Engineer: A phenylalanine sits on a loop of our target, an SRPBCC domain-containing protein from Bacteroidota, in a site rich in leucine and methionine.

The target is: MNTTHNITADSSKNVAFELFTSITINASAESVWKVLTDFEQYPEWNPFIKEIRGISFEPGGQIFAHIDNMKFKPIVQIYKENHIFEWLGKLFIKGLFDGRHRFELVENADGSTTLHHSEKFSGILVGLMKKKLDTEIRDSFEAMNVALKRRVEGQESRV

The starting minibinder is: SKKDIIEEIENVKAQISLLNELLDTRFEMFENGEIDEKEARKAYKILKVQLDIEKEELEELEEELESQ

Folding the sequences together gives this model.
Amino acid sequence: MNTTHNITADSSKNVAFELFTSITINASAESVWKVLTDFEQYPEWNPFIKEIRGISFEPGGQIFAHIDNMKFKPIVQIYKENHIFEWLGKLFIKGLFDGRHRFELVENADGSTTLHHSEKFSGILVGLMKKKLDTEIRDSFEAMNVALKRRVEGQESRV
Amino acid sequence: SKKDIIEEIENVKAQISLLNELLDTRFEMFENGEIDEKEARKAYKILKVQLDIEKEELEELEEELESQ
Repeated sequence: MNTTHNITADSSKNVAFELFTSITINASAESVWKVLTDFEQYPEWNPFIKEIRGISFEPGGQIFAHIDNMKFKPIVQIYKENHIFEWLGKLFIKGLFDGRHRFELVENADGSTTLHHSEKFSGILVGLMKKKLDTEIRDSFEAMNVALKRRVEGQESRV
Repeated sequence: SKKDIIEEIENVKAQISLLNELLDTRFEMFENGEIDEKEARKAYKILKVQLDIEKEELEELEEELESQ
């Protein structure tokens, strides 16, 4: 754990569990972003998120997400080209099991990009799911991270 | 549309399945001493209320599909 998880301390007081993963991709943030936001191609490569659809990705917009075996209609919180895509979703009624899912791209000095792929879980039921979140769901995040890396780097090598 | 209703039915069924899994998890945690009786009863009440909500939603969706 480092100091970055404290950036939103006031809003994070309700966080019951935070899942944090990262991976370095040998490509620019723009190249990573293009694959990450090419939602129509997700079935070709993404082992975790099967589909994302939306008319508007501006903050406040409602989108559709098919994640694992469940479907969500999350509200976009942040959508900044080449940088951050974040949404807030709920599995049941608000307050039982909510997730703030975030993809953050940080371009490194050598031209590679680090993806921070995280989710802040909150709600009354999070304690019952903590083991599943820290094992099965973490593995799914990491599998997606690896698949994204492979796809981006494979497309870069064909240039 | 019929496709949209069918997708909602499948999603509600997945939510019901997860809620039933959490009921089992709550019981296992109580038996293992990870939560006490008070915590287990609170979790049960919350899960049952949510389960009833989802089952009612499933019934409504199934009726809507049949009316198509």

How do they meet?

Analyst: Every structure and binding outcome here is computed, not measured. The binder's first helix lies against that phenylalanine, Phe92, and the target's Met70, Lys71, Leu128 and Met129. Its second helix reaches the target's Phe92, Leu96, Ile124, Leu125 and Leu128. Every residue we discuss numbered 66 or higher belongs to the target, and the rest to the binder. Each trial is compared with the parent, the best design so far.

Engineer: Do glutamate 7 to isoleucine, leucine 18 to phenylalanine and arginine 26 to proline together strengthen the binder's hold?

Analyst: No, predicted binding gets weaker. Phe18 adds the target's Leu91 and Phe92 to its contacts, but Ala14 loses Met70 and Leu22 loses Leu128. Proline may distort the first helix, though its effect isn't isolated.

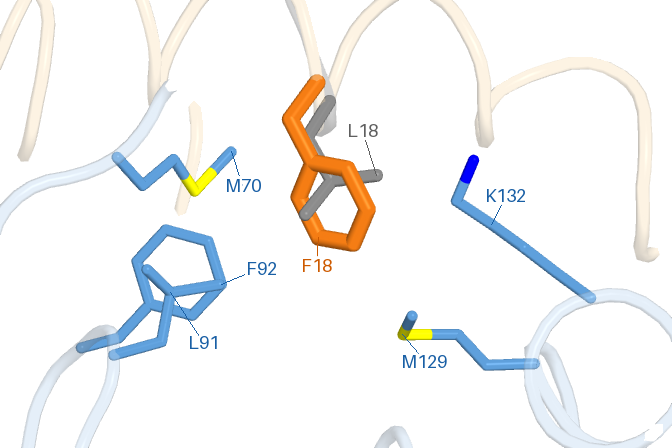
Leucine 18 to phenylalanine near Met70, Leu91, Phe92 and Met129, with the old side chain gray, the new orange and target residues blue. In every panel, a dashed line is a polar contact in that particular model; the text goes by what most predictions agree on, which may be fewer bonds.

Engineer: What's the effect of leucine 19 to phenylalanine?

Analyst: Negative, by prediction. The ring keeps the target's Phe92 and reaches Leu125, but Ala14 and Leu18 leave Met70, and Gln15 loses its hydrogen bond to the Leu91 backbone. The added bulk may shift the first helix.

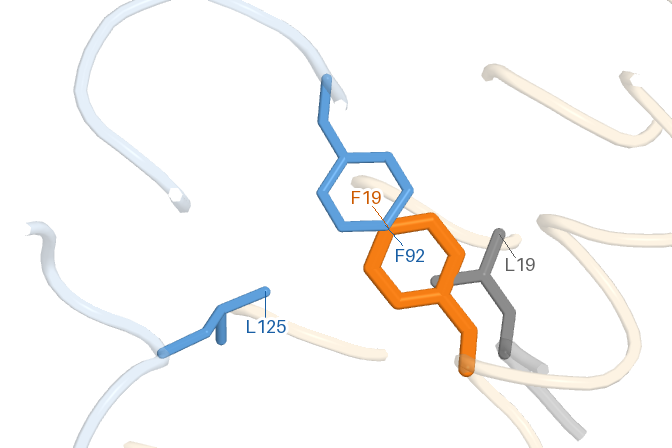
Leucine 19 to phenylalanine beside the target's Phe92 and Leu125.

Engineer: Does asparagine 11 to serine leave less affinity than the parent has?

Analyst: No, it is predicted to hold more, and becomes the parent. Ser11 keeps the hydrogen bond to the target's Lys71 backbone and also touches Met70. Gln15 trades its Leu91 hydrogen bond for packing, while Arg26 gains Leu128 and Ile46 gains Leu96. A shorter polar side chain probably lets the helix settle against the target's strand.

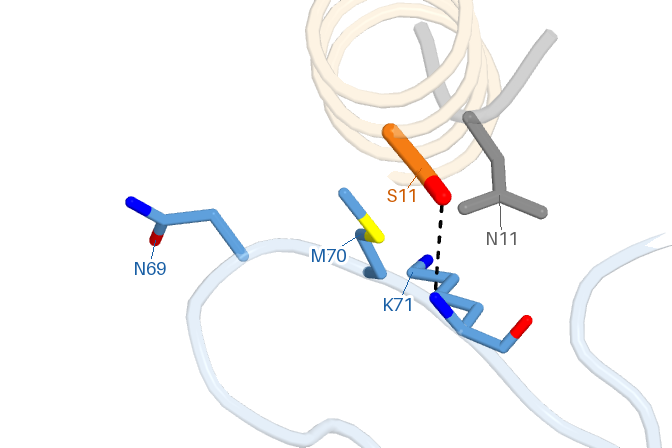
Asparagine 11 to serine beside the target's Asn69, Met70 and Lys71.

Engineer: Weaker or stronger: the binder with leucine 22 to phenylalanine?

Analyst: Much weaker, as modelled. The ring adds the target's Phe97 and Leu125 to Leu128 and Met129, yet Gln15 loses Leu91 and Arg26 loses Leu128. A rigid ring may fit this hydrophobic patch poorly despite touching more of it.

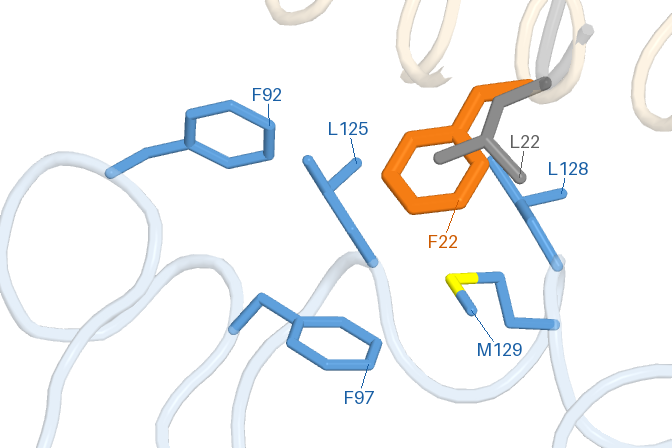
Leucine 22 to phenylalanine among the target's Phe97, Leu125, Leu128 and Met129.

Engineer: Does combining glutamate 8 to tryptophan, glutamine 15 to isoleucine, glutamate 21 to tyrosine and leucine 22 to histidine strengthen binding?

Analyst: No, predicted binding is far weaker, with no reliable placement of the binder. In the parent, Glu21 forms a salt bridge with the target's Lys132, and Gln15 and Leu22 cover hydrophobic residues. Disturbing any of these could contribute.

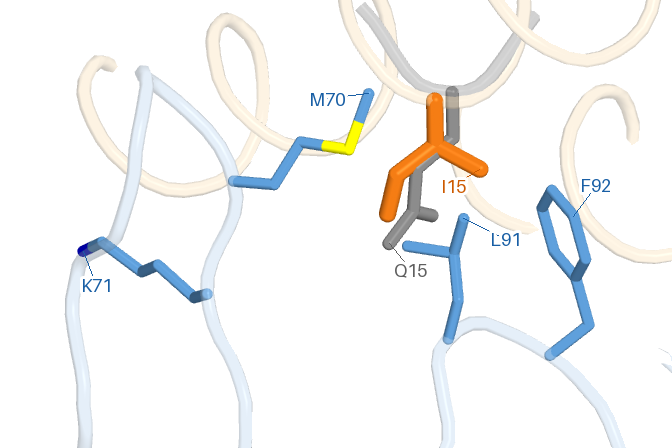
Glutamine 15 to isoleucine, overlaid on the parent's pose, near the target's Met70, Leu91 and Phe92.

Engineer: What's the effect of threonine 25 to phenylalanine?

Analyst: Strongly negative in the prediction. Either side chain only grazes the target's Leu128, and neighbouring Arg26 loses its packing there. The contacts don't explain so large a drop.

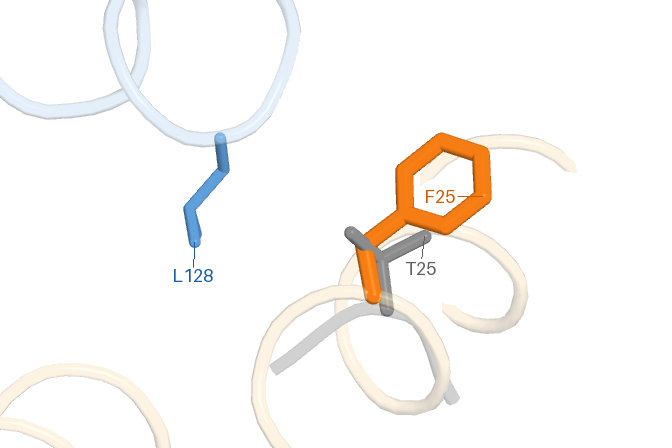
Threonine 25 to phenylalanine near the target's Leu128.

Engineer: Take leucine 22 to methionine, phenylalanine 30 to tyrosine, alanine 43 to isoleucine and lysine 45 to arginine. Does that variant retain less affinity?

Analyst: No, its computed affinity is higher, and all four replacements carry forward. Met22 keeps the target's Leu128 and Met129 and adds Phe92, Phe97 and Leu125. Ile43 only skims the target, while Tyr30 and Arg45 make no lasting contact. Flexible methionine plausibly fits where a ring cannot, but the credit belongs to the group.

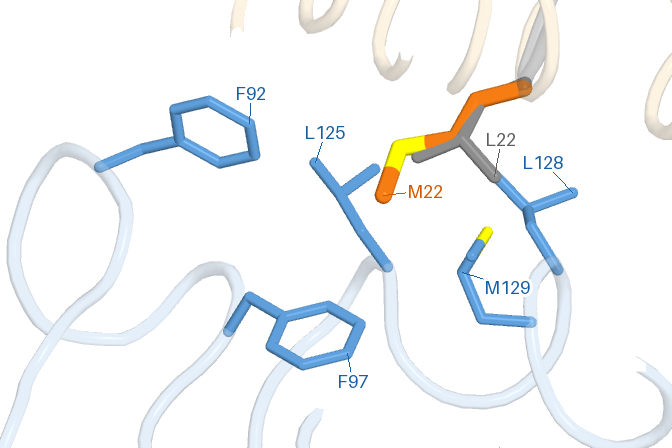
Leucine 22 to methionine, with the old binder overlaid on the new pose, among the target's Phe92, Phe97, Leu125, Leu128 and Met129.

Engineer: Weaker or stronger with aspartate 4 to glutamate?

Analyst: Neither, by prediction, so the parent stays. Both side chains are acidic, and both just brush the target's Lys71.

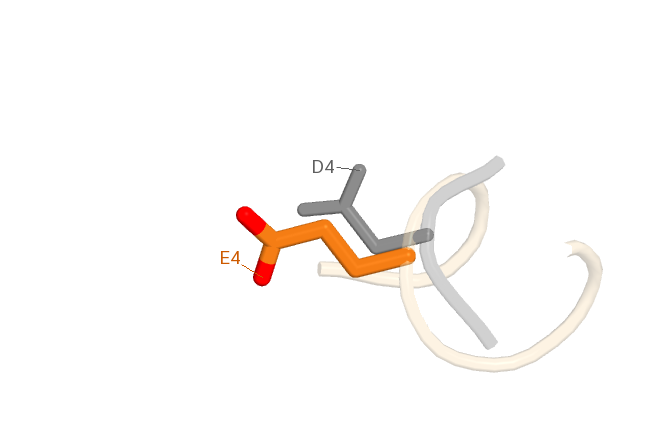
Aspartate 4 to glutamate, with no target residue near enough to draw.

Engineer: Do glutamate 7 to arginine, alanine 14 to phenylalanine and leucine 19 to glutamate tighten the hold?

Analyst: No, modelled binding gets much weaker. Position 7 loses its salt bridge to the target's Lys71, and Glu19 puts a charge against Phe92. Phe14 reaches Asn69, but Ser11 loses its hydrogen bond and Gln15 leaves Met70 and Leu91. Both charge and crowding may be responsible.

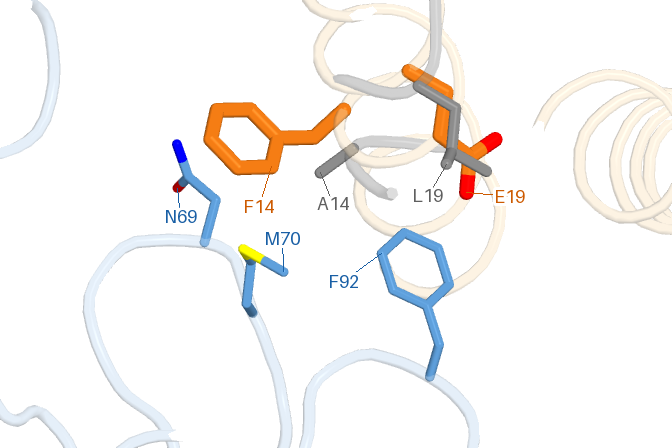
Alanine 14 to phenylalanine and leucine 19 to glutamate near the target's Asn69, Met70 and Phe92.

Engineer: What comes of glutamine 50 to arginine, isoleucine 53 to methionine and glutamate 54 to isoleucine, on the second helix?

Analyst: Negative, as computed. Arg50 keeps the target's Leu96 but exchanges Phe92 for Ile93. Ile54 picks up Phe92, Met53 has no stable partner, and Leu18 replaces Gln15 against Leu91. These exchanges reveal no single cause.

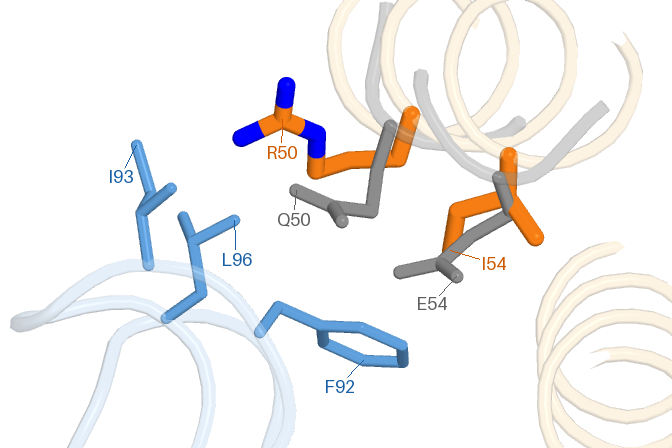
Glutamine 50 to arginine and glutamate 54 to isoleucine near the target's Phe92, Ile93 and Leu96.

Engineer: Is less affinity retained with serine 11 to alanine, methionine 22 to aspartate, methionine 29 to valine and isoleucine 46 to valine?

Analyst: Yes, far less is predicted, and no dependable pose emerges. Alanine lacks serine's hydroxyl for bonding to the target's Lys71 backbone, and aspartate would bring charge into the hydrophobic patch around Phe97. Both are plausible causes, though the valines may contribute.

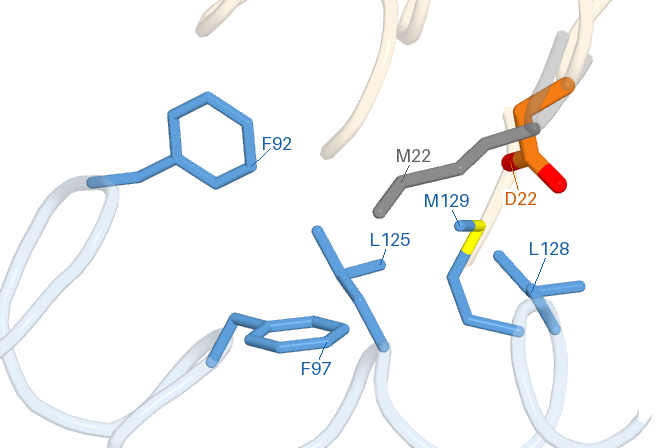
Methionine 22 to aspartate, overlaid on the parent's pose, among the target's Phe92, Phe97, Leu125 and Met129.

Engineer: Weaker or stronger: glutamate 7 to isoleucine, glutamine 15 to tyrosine, glutamate 21 to glutamine and methionine 22 to tyrosine?

Analyst: Far weaker in the model, with the binder's position uncertain. The replacements remove acids that pair with the target's Lys71 and Lys132, and put rings at two closely packed positions, which may crowd the interface.

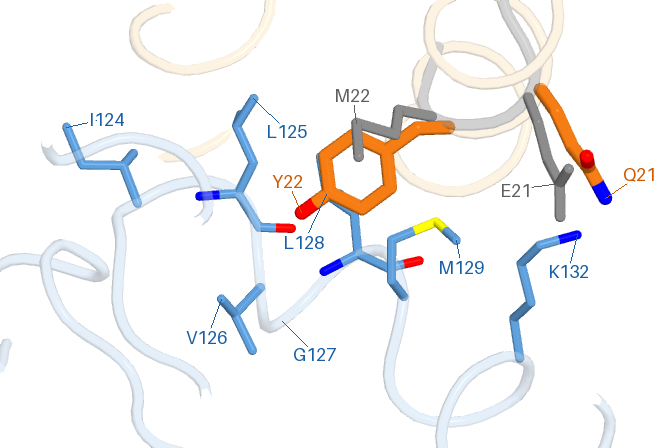
Methionine 22 to tyrosine and glutamate 21 to glutamine, overlaid on the parent's pose, near the target's Leu125, Leu128, Met129 and Lys132.

Engineer: Is binding strengthened by methionine 29 to valine, glutamine 50 to valine, isoleucine 53 to tryptophan and glutamate 54 to phenylalanine?

Analyst: No, it is expected to weaken sharply. Val50 keeps the target's Phe92 and Leu96, Phe54 meets Phe92, and Trp53 finds no steady partner. On the first helix, Leu18 moves from Met70 and Met129 to Leu91 and Phe92, suggesting that the binder sits differently.

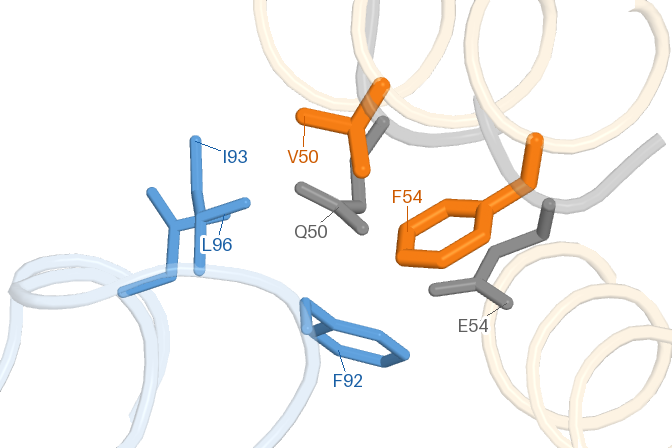
Glutamine 50 to valine and glutamate 54 to phenylalanine near the target's Phe92, Ile93 and Leu96.

Engineer: What's the effect of methionine 29 to lysine?

Analyst: Neutral, by prediction, so the parent stays. Lysine rests against the target's Leu128, presumably through its hydrocarbon stem, where methionine makes only glancing contact. That alone brings no clear benefit.

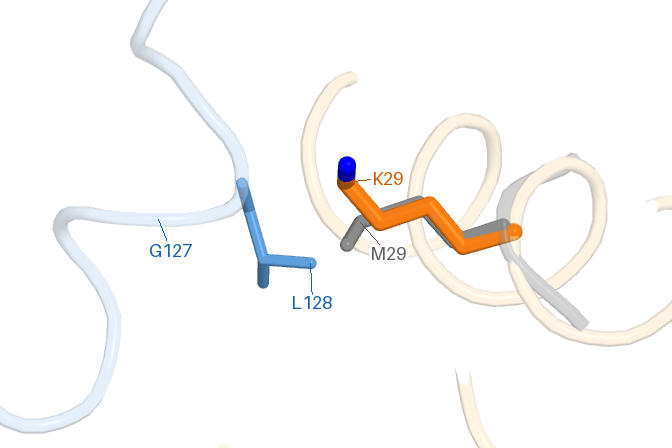
Methionine 29 to lysine beside the target's Gly127 and Leu128.

Engineer: Does methionine 29 to lysine with glutamate 8 to aspartate and isoleucine 35 to tyrosine retain less affinity?

Analyst: No, it is predicted to hold more, and becomes the parent. Asp8 preserves the salt bridge to the target's Lys71. Tyr35 reaches from the binder's loop to join Lys29 on Leu128, whereas isoleucine has no lasting contact. Since Lys29 alone is neutral, the gain probably needs Tyr35, Asp8 or a combination.

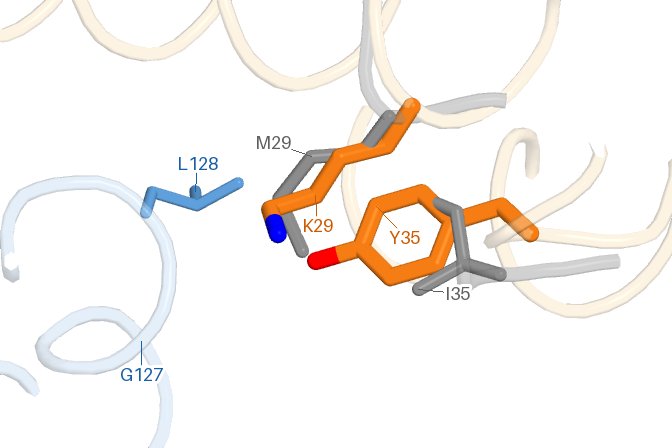
Methionine 29 to lysine and isoleucine 35 to tyrosine beside the target's Gly127 and Leu128.

Engineer: Weaker or stronger with threonine 25 to asparagine?

Analyst: Neither, as modelled, so threonine stays. In this parent it lies against the target's Leu128. Asparagine instead hydrogen bonds to that residue's backbone, and Glu21 gains Met129, apparently an even trade.

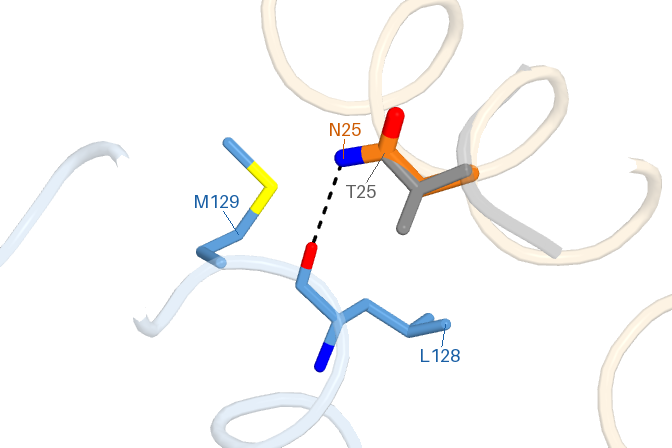
Threonine 25 to asparagine beside the target's Leu128 and Met129.

Engineer: Do glutamate 7 to isoleucine, leucine 19 to tyrosine and leucine 47 to phenylalanine strengthen the hold?

Analyst: No, predicted binding gets far weaker. Phe47 adds the target's Leu128 and Tyr19 keeps Phe92, but position 7 loses its Lys71 salt bridge. Ser11 also loses Met70, Gln15 loses Phe92 and Met22 loses Phe97, so the larger rings may be displacing their neighbours.

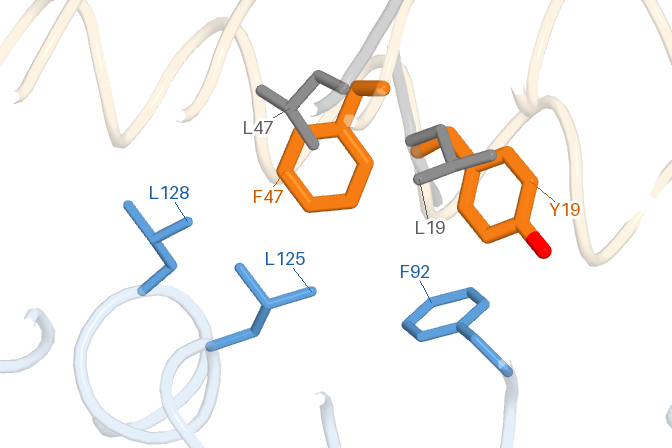
Leucine 47 to phenylalanine and leucine 19 to tyrosine near the target's Phe92, Leu125 and Leu128.

Engineer: What's the effect of isoleucine 6 to glutamate, aspartate 8 to glutamate and phenylalanine 27 to glutamine?

Analyst: Neutral, as computed, and the parent stays. Positions 6 and 27 have no consistent target contact before or after. Position 8 loses its salt bridge to the target's Lys71, which suggests that bridge is dispensable while Glu7 remains.

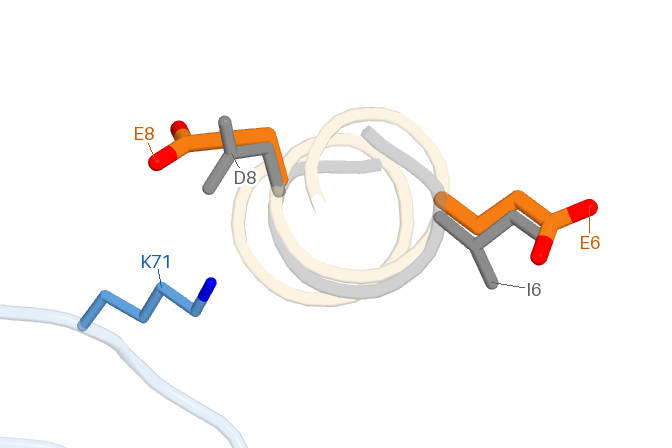
Aspartate 8 to glutamate and isoleucine 6 to glutamate, with the target's Lys71.

Engineer: Does the variant with glutamate 7 to lysine, aspartate 8 to histidine and leucine 19 to threonine retain less affinity?

Analyst: Yes, far less, by prediction. Both salt bridges to the target's Lys71 disappear, and Thr19 scarcely reaches Phe92. Ser11, Ala14 and Gln15 all leave Met70, although Gln15 regains its bond to the Leu91 backbone. Lost charge pairing and thinner packing probably both matter.

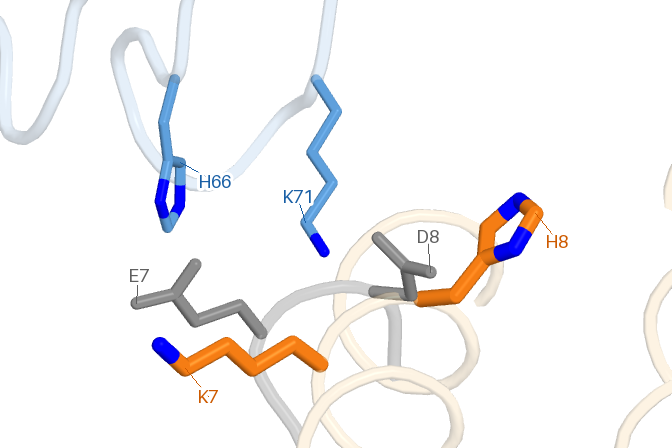
Glutamate 7 to lysine and aspartate 8 to histidine near the target's His66 and Lys71.

Engineer: Which design is best overall?

Analyst: The current parent, predicted to bind far better than the start: SKKDIIEDIESVKAQISLLNEMLDTRFEKYENGEYDEKEARKIYRILKVQLDIEKEELEELEEELESQ

It carries Asp8, Ser11, Met22, Lys29, Tyr30, Tyr35, Ile43 and Arg45, and its interface is modelled with confidence.

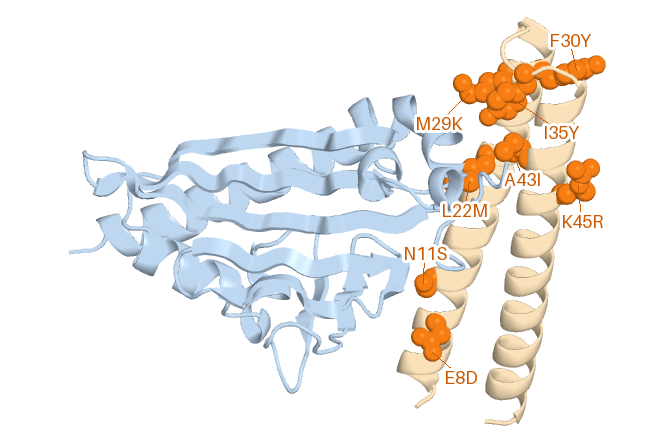
The final complex, with the target pale blue, the binder pale orange and side chains that differ from the start as orange spheres.

Engineer: What does this target want from a binder?

Analyst: The predictions favor a closely fitting hydrophobic centre with acids on either side. On the first helix, that means small Ala14 against the target's Met70, Gln15 across Met70, Leu91 and Phe92, Leu18 on Met70 and Met129, Leu19 on Phe92, and flexible Met22 reaching Phe97. Position 11 suits a small hydrogen bond donor facing the Lys71 backbone, and serine there is the only improvement isolated by a single replacement. Glu7 and Asp8 pair with the target's Lys71, and Glu21 with Lys132.

On the second helix, aliphatic Ile46, Leu47 and Ile53, along with Gln50, cover the target's Phe92, Ile93, Leu96, Ile124 and Leu125. Thr25, Lys29 and the loop's Tyr35 gather around Leu128.

The predictions disfavor phenylalanine at binder positions 19, 22 and 25, even where it adds contacts. They also disfavor removing Glu7 or putting charge at 19 or 22, though that evidence comes only from combined replacements.